A methionine on a helix of the target, a response regulator receiver domain-containing protein from Rhodospirillales, offers a flexible, greasy side chain in a site fringed with glutamates. A helical minibinder of 71 residues is modelled against this site. Every structure and every effect on binding described here is a computed prediction, not a measurement.

The target: MNVLIVEDEPLIAASVEDALSGAGINTRSAANAAEALALAERTRFDLALLDVRLGYGESGLMLAEMLLESHAVPTLLLTGLSELPDHVGSFVLGVLHKPFSGADVVAAVHAVRRVVAGQAVEQQPLNLTFYGGRRRDQQDVPAFMALA

The starting binder: SEALDIPGAYKLLFTYIARRPEVVARSSVRELRSEIEEARRASREYPGDPEVRRAAREAIEVLERLIAAKQ

Predicted complex (target, then binder):
């Protein structure tokens, strides 16, 4: 499993990298949207973890749409925001709310792996929320999962 | 080790903003100004790439219109 980490704070990026590497998950890190897109052009990723700072246009929301549309890379947002626009669920799997530990990140990635595989999620961090999907044709899944 | 196409990525980002202003239309004035600052910085970082400069200029024009509409 290959995970793209988009985080401009080097210490946070290193902490997430260390936690995922310790769980046997391969990672690459980007400090900004340009690096993330350039990496996704060269490397297949199964998941992107995007640190959302503030607002819709400055945060990872535009990047999340672009990664999904151009590279079929689903996204989990890392955020301290208590509210996000409802339409975010049309291109984002879910949110891991700050504060989070390295163990929370590992558990979130395992939960995403199960959701993508259509498997039951028996344990997930309390600060992880998956967006509910809309029905598409004959399946109850997030709409963007049908792009594969 | 592979060389990343950062100028190409900037062109994609700025073209996306210019063609899809609704994606950023709900952003605050502060956030829109931050995006303008990013576009200007990218243009300065790649002075020999006219496509980056053009894409940055087009994105800035859209972002400035969005700011004006909020004031």
């Amino acid at each position: 499993m290959n995970v793209l980490i988009v985080e401009d704070e080097p210490l946070i990026a290193a902490s997430v990298e260390d936690a995922l590497s310790g769980a046997g998950i391969n990672t690459r890190s980007a400090a900004n949207a340009a690096e993330a897109l350039a990496l996704a052009e060269r490397t297949r990723f199964d998941l992107a973890l995007l640190d959302v700072r503030l607002g819709y246009g400055e945060s990872g929301l535009m990047l999340a749409e672009m990664l999904l549309e151009s590279h079929a890379v689903p996204t989990l947002l890392l955020t301290g925001l208590s509210e996000l626009p409802d339409h975010v669920g049309s291109f984002v799997l879910g949110v891991l709310h700050k504060p989070f530990s390295g163990a929370d990140v590992v558990a979130a990635v395992h939960a995403v792996r199960r959701v993508v595989a259509g498997q039951a999620v028996e344990q997930q961090p309390l600060n992880l929320t998956f967006y509910g999907g809309r029905r598409r044709d004959q399946q109850d899944v997030p709409a963007f999962m049908a792009l594969a | 080790s592979e060389a990343l196409d950062i100028p190409g990525a900037y062109k994609l980002l700025f073209t996306y903003i210019a063609r899809r202003p609704e994606v950023v239309a709900r952003s605050s004035v502060r956030e829109l100004r931050s995006e303008i600052e990013e576009a200007r910085r990218a243009s300065r970082e790649y002075p020999g790439d006219p496509e980056v400069r053009r894409a940055a200029r087009e994105a800035i024009e859209v972002l400035e219109r969005l700011i004006a509409a909020k004031q």

That methionine is Met62, touched at the outset by the binder's Tyr16, Ile17 and Val23. The binder's opening loop and first helix also lie along the target helix running from Ala33 to Arg42. Each mutant is made from the best design so far, called the parent, and compared with it.

True or false: Asp5His is predicted to weaken the binder's hold on the target. True, and by a lot. Asp5, in the binder's opening loop, only grazes the target's Ala38, yet with histidine the binder cannot be placed reliably. So slight a contact does not explain the loss; perhaps aspartate helps shape the loop.

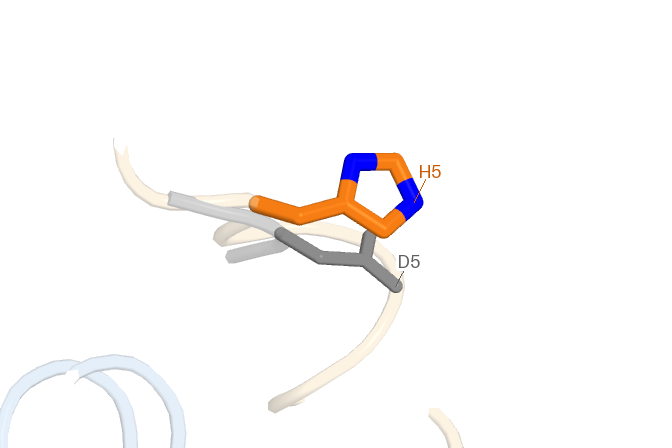
Asp5His, with no target residue near enough to draw; close-ups show old side chains in gray, new ones in orange and target residues in blue. These views use one predicted model apiece and draw its polar contacts as dashes; only those that persist from model to model count as bonds in the text.

If we swap in Tyr10Phe/Ser27Tyr, does the modelled binder hold on any differently? Yes, it holds on better. Position 10, in the first helix, touches the target's Ala34 with either ring. The loop residue Ser27 hardly reached the target, whereas tyrosine lies against its Leu61 and Met62 and hydrogen-bonds to their backbone and to Glu65. The pose shifts, bringing the binder's Ala9 onto target Leu37 and Ala38. Tyr27 seems the likelier cause, though neither substitution is tested alone. This mutant becomes the parent.

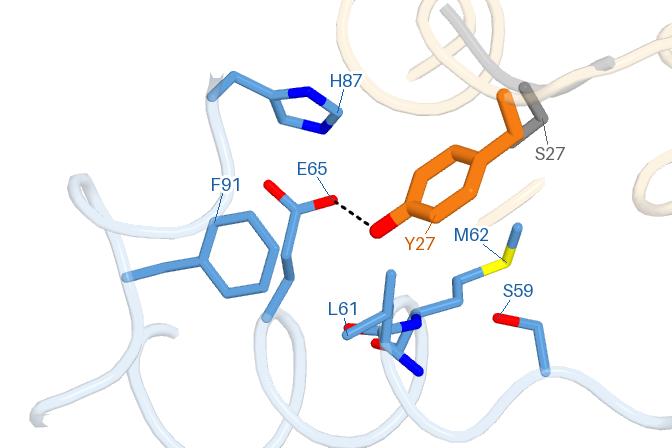
Ser27Tyr beside target Leu61, Met62 and Glu65, with the old binder laid onto the new pose.

How would you characterise the predicted effect of Glu35Leu on binding? Strongly unfavourable. In the binder's third helix, Glu35 only brushes the target's Glu58, Ser59 and Met62. Leucine settles against the last two, but the binder's Glu31 and Ser34 lose their hydrogen bonds to Ser59 and the Glu58 backbone. The added grease apparently fails to repay that polar loss.

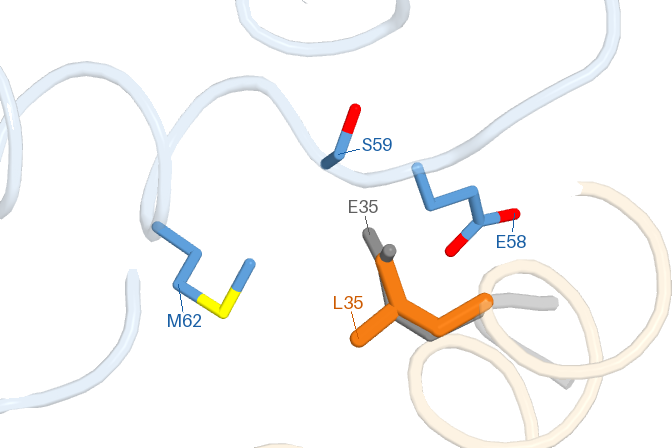
Glu35Leu with target Glu58, Ser59 and Met62.

What happens to predicted binding in the Glu2Gln mutant? It stays about the same, and the parent is kept. Near the binder's tip, Glu2 forms a salt bridge and a backbone hydrogen bond with the target's Arg42, while neutral glutamine scarcely meets it. That pairing seems to be worth little, as is common for exposed charges.

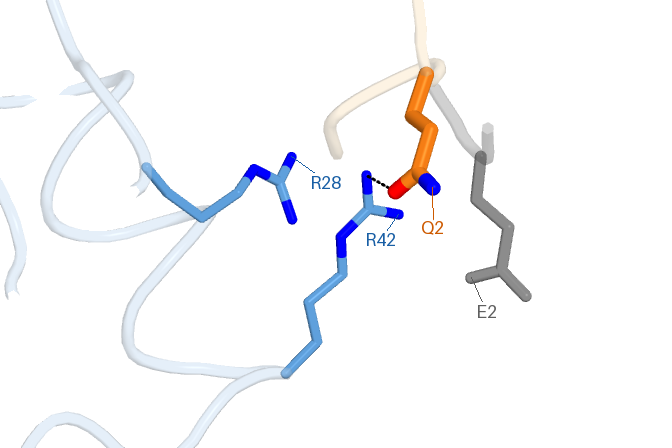
Glu2Gln with target Arg28 and Arg42.

What is the expected affinity change for Glu38Lys? A decrease. Glu38, in the binder's third helix, sits near the like charge of the target's Glu58, so a reversal looks attractive. Lysine, however, rests against Glu58 without forming a salt bridge, and the binder's Ser34 loses its hydrogen bond to the backbone of target Tyr56. Relieving a repulsion is apparently not enough.

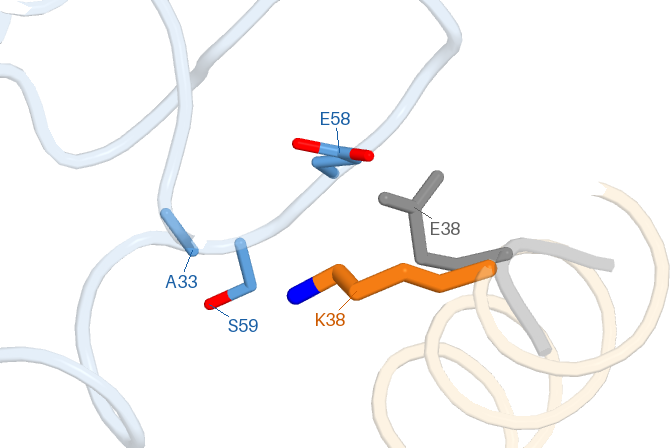
Glu38Lys with target Ala33, Glu58 and Ser59.

Is Phe10Leu/Arg20His predicted to bind more tightly than the parent? No, less tightly. Leucine keeps the contact with the target's Ala34, but the shorter, mostly neutral histidine gives up the salt bridge from the binder's loop residue Arg20 to target Glu69. The hydrogen bond from binder Glu31 to target Ser59 also goes. These polar losses are plausible causes, though the smaller side chain at 10 may contribute.

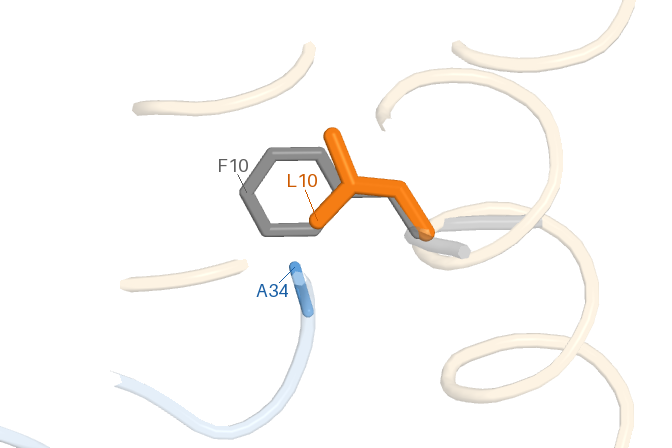
Phe10Leu with target Ala34.

True or false: Tyr16Asn makes a weaker binder in the prediction. True, a far weaker one. From the binder's first helix, Tyr16 lies against the target's Met66 and Glu69 and hydrogen-bonds to the latter. With asparagine, no dependable arrangement of the complex emerges. It is probably too short and polar to cover the methionine as a ring does.

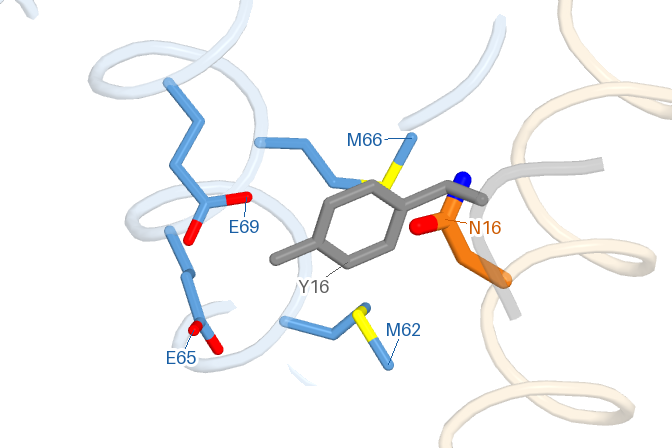
Tyr16Asn with target Met62, Glu65, Met66 and Glu69.

Does swapping in Glu2Asp/Leu13Asp alter the computed hold on the target? Yes, it loses much of its hold, and the binder's position becomes uncertain. In the parent, Glu2 pairs with target Arg42, and Leu13, in the first helix, touches target Met66. Since position 2 tolerated glutamine, suspicion falls on Asp13, which would put a charge against a nonpolar surface.

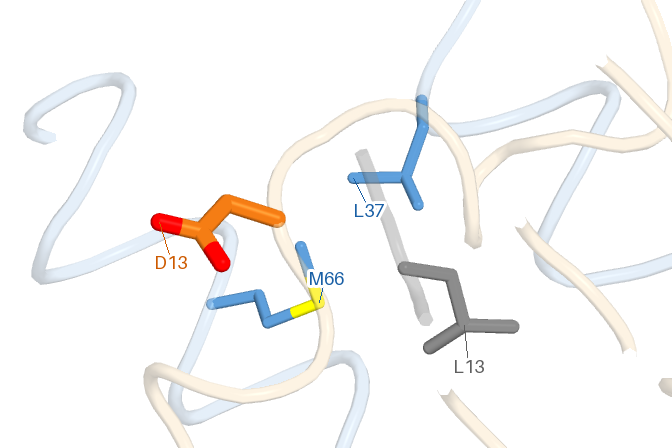
Leu13Asp near target Leu37 and Met66, with the mutant laid onto the parent's pose.

How does Tyr16Trp affect modelled binding? Favourably: it improves. Tryptophan keeps tyrosine's contact with the target's Met66 and its hydrogen bond to Glu69, and spreads onto Met62 and Glu65, although the binder's Val24 leaves Met62. The broader ring probably covers the methionines better while its NH still serves the glutamate. Trp16 is carried forward.

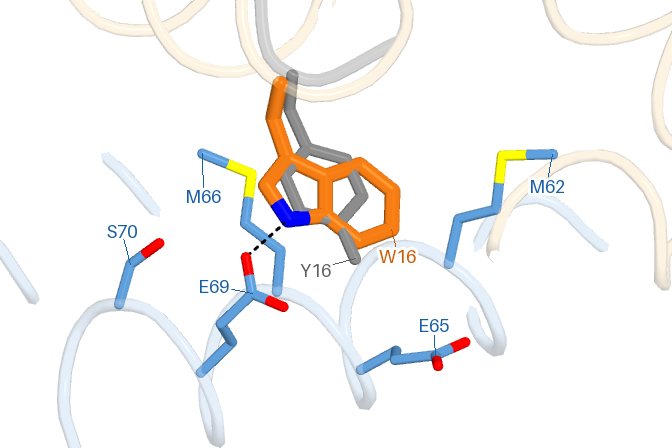
Tyr16Trp with target Met62, Glu65, Met66 and Glu69.

What becomes of predicted binding with Ala9Met/Val23Ser? It falls sharply, and the model cannot settle on a placement. The binder's Ala9 nestles against the target's Ala34, Leu37 and Ala38, where methionine may simply not fit. Val23 only skims target Glu65, but serine could unsettle the binder's second helix, so the blame cannot be assigned.

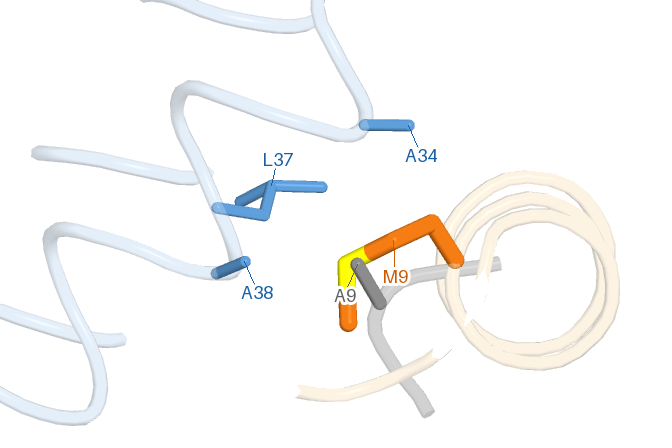
Ala9Met with target Ala34, Leu37 and Ala38.

What affinity change is expected from Leu4Ile/Ala9Pro? A large decrease, with no trustworthy model of the complex. The binder's loop residue Leu4 rests on the target's Glu35, Ala38 and Leu39, and isoleucine branches differently. Proline may be the greater problem, since it lacks a backbone NH and could distort the first helix where Ala9 meets the target.

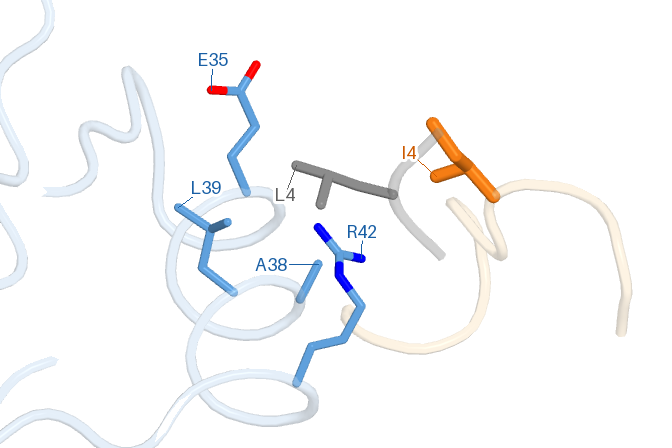
Leu4Ile with target Glu35, Ala38, Leu39 and Arg42.

Does Glu35Leu/Glu38Ala bind more tightly than the parent in the calculation? No, far less tightly, and where it sits is unclear. In this parent the binder's Glu35 touches target Met62, while Glu38 makes no lasting contact. Leucine at 35 has already fared badly alone, and trimming 38 to alanine does not rescue it.

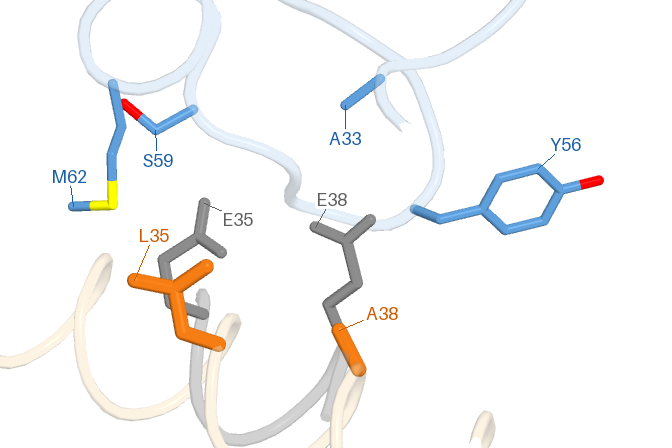
Glu35Leu/Glu38Ala with target Ala33, Tyr56, Ser59 and Met62.

True or false: Glu35Tyr/Glu38Thr is expected to be a weaker binder. False, it is stronger. Where glutamate touched only the target's Met62, Tyr35 also reaches Ala33, Glu58 and Ser59, hydrogen-bonding to the Ser59 backbone. Thr38 replaces an idle charge with a hydrogen bond to target Glu58, and the binder's Ser34 trades the Tyr56 backbone for that of Ser59. This partly polar patch seems to suit side chains that both fill space and offer a hydroxyl. The pair shares the credit and passes into the new parent.

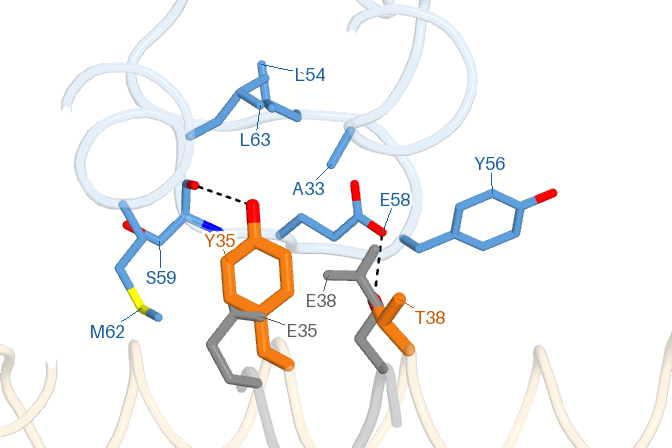
Glu35Tyr/Glu38Thr with target Ala33, Glu58, Ser59 and Met62.

If we swap in Leu12Phe/Glu31Phe, is the predicted grip any different? Yes, it is much looser. In the binder's first helix, position 12 moves from the target's Glu41 to Leu37, Ser70 and His71. In the third, Phe31 touches target Glu58 and Ser59 but cannot make glutamate's hydrogen bond to Ser59. The lost bond or the added bulk could be responsible.

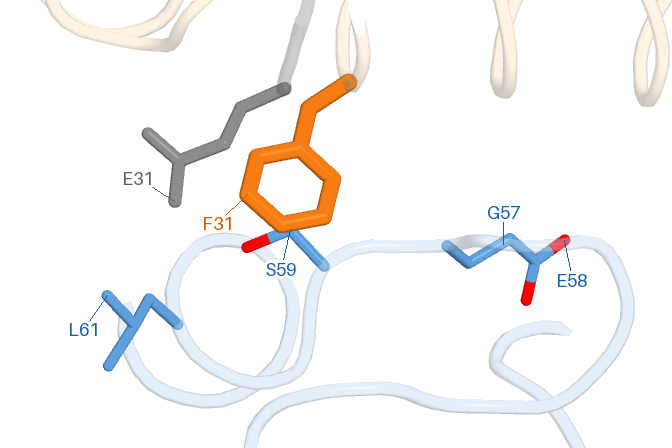
Glu31Phe with target Gly57, Glu58, Ser59 and Leu61.

How would you describe the computed effect of Leu13Phe/Arg41Leu on binding? Very unfavourable. Phe13 adds the target's Met62 and Met66 to leucine's contact with Leu37. In the binder's third helix, however, Leu41 abandons arginine's salt bridge to target Glu58 and its contact with Tyr56. The binder's Ser34 and Tyr35 also lose contacts, suggesting that this helix is less well seated, whether through the missing arginine or crowding by Phe13.

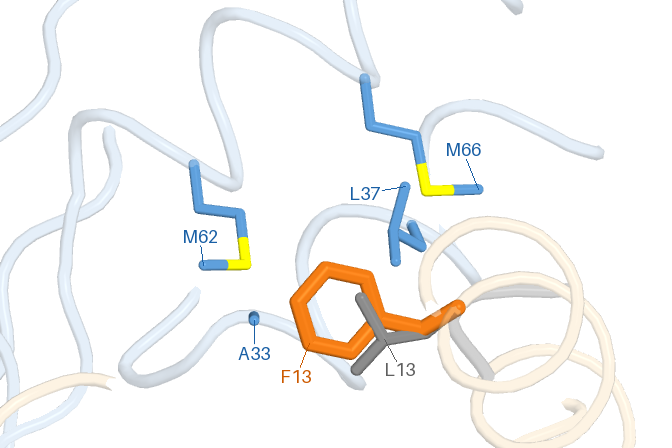
Leu13Phe with target Ala33, Leu37, Met62 and Met66.

What happens to modelled binding with Ala3Arg/Ile6Tyr? It hardly moves, so the parent stays. The binder's position 3 hydrogen-bonds to target Arg42 through its backbone, which arginine does equally well. Tyr6, early in the first helix, touches target Ala34 and Glu35 just as isoleucine did. Binder Glu2 gains a salt bridge to target Arg28, with no evident net benefit.

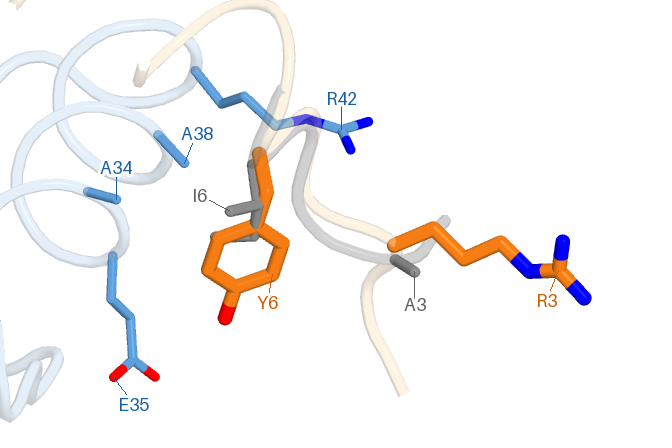
Ala3Arg/Ile6Tyr with target Ala34, Glu35, Ala38 and Arg42.

What is the expected affinity change for Trp16Arg? A steep decrease. Arginine looks well matched, forming salt bridges with the target's Glu65 and Glu69 and touching Met62 and Met66. Yet the binder's Ala9, Leu12 and Val23 lose their contacts with target Leu37, Glu41 and Glu65, respectively. A broad, rigid ring apparently seats this helix better than a flexible charged chain.

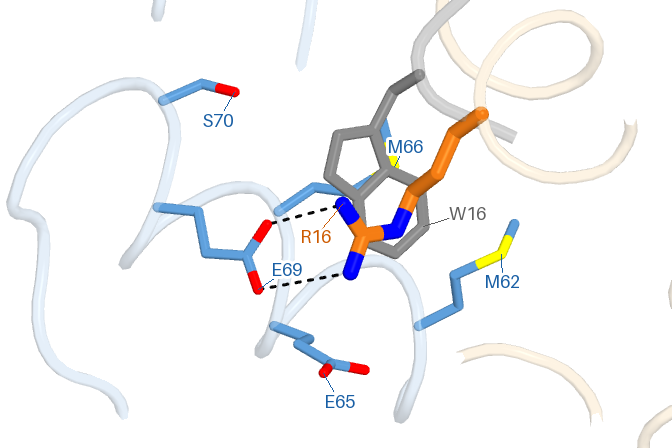
Trp16Arg with target Met62, Glu65, Met66 and Glu69.

Is Tyr27Ser/Tyr35His predicted to bind more tightly than the parent? No, much less tightly, and no convincing placement is found. Serine removes the binder's ring from target Leu61 and Met62, along with its hydrogen bonds. Histidine probably falls short of Tyr35's reach to target Ala33 and the Ser59 backbone. The result supports a role for the tyrosines without separating them.

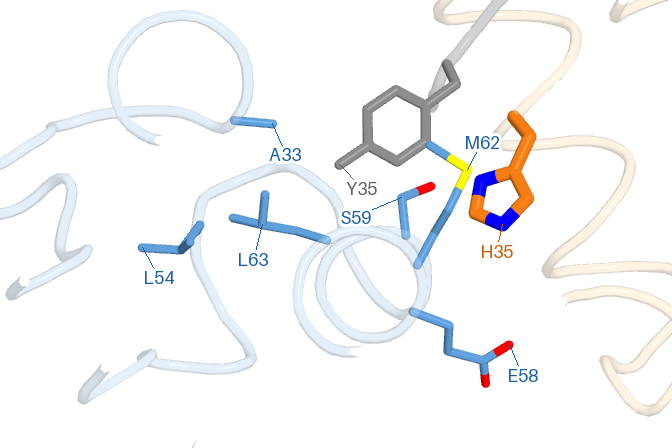
Tyr35His with target Ala33, Glu58, Ser59 and Met62.

True or false: Leu12Ile/Trp16Tyr weakens computed binding. True, greatly. Ile12 still touches the target's Glu41, and Tyr16 keeps Met66 and the hydrogen bond to Glu69. But the binder's positions 16 and 23 both leave target Glu65, and its Ala3 loses the backbone bond to Arg42. This agrees with the earlier preference for tryptophan, though isoleucine, less suited to a helix than leucine, may add to the loss.

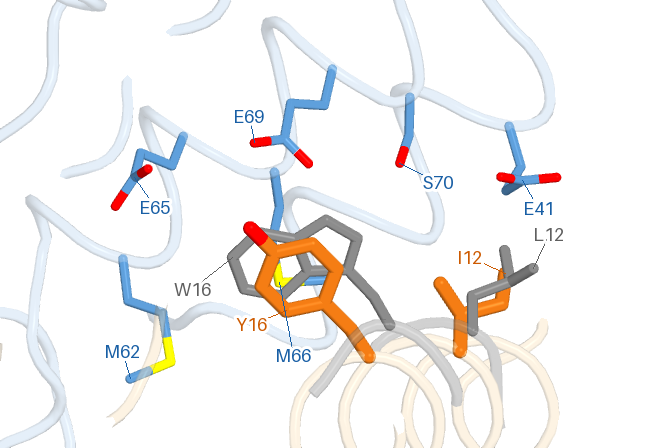
Leu12Ile/Trp16Tyr with target Glu41, Glu65, Met66 and Glu69.

The best design overall carries Tyr10Phe/Tyr16Trp/Ser27Tyr/Glu35Tyr/Glu38Thr. It is predicted to bind far better than the starting binder, and its interface is modelled with confidence.

Its sequence: SEALDIPGAFKLLFTWIARRPEVVARYSVRELRSYIETARRASREYPGDPEVRRAAREAIEVLERLIAAKQ

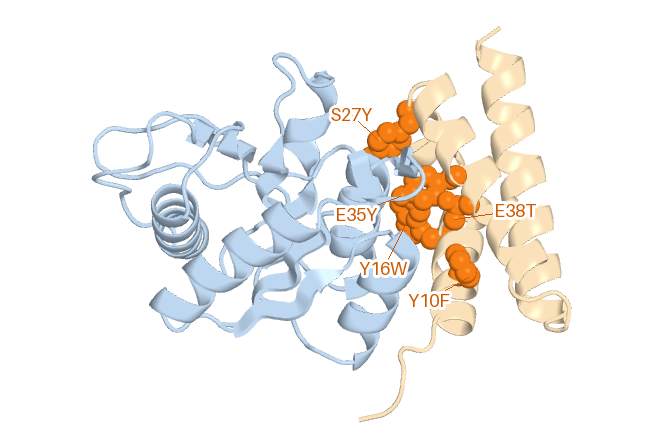
The whole final complex, with the target in pale blue, the binder in pale orange and the side chains that differ from the start as orange spheres.

For this target, the predictions favour aromatic side chains that can also hydrogen-bond, arranged around its Met62 and Met66. The clearest case is the binder's position 16, where tryptophan beats tyrosine, and asparagine and arginine do badly. Tyrosines at 27 and 35 flank Met62 and bond to the target's backbone, though each arrived with a second substitution.

Around those rings, the favoured binder is polar: Glu31 and Ser34 meet the target's Ser59, Thr38 and Arg41 meet its Glu58, and Arg20 meets its Glu69. Along the target's Ala34, Leu37 and Ala38, the models favour keeping a small alanine at binder position 9 and leucine at 13, on the evidence of paired substitutions. Binder positions 2, 3 and 6 tolerate some change, whereas Asp5 is best retained despite its slight contact.

The predictions argue against placing a charge on the nonpolar patch, putting bulk or proline where the helices meet closely, and trading hydrogen bonds for grease near the target's Glu58 and Ser59. Nor do they reward positive charge merely because a glutamate is near: both lysine at binder position 38 and arginine at 16 lower the computed affinity.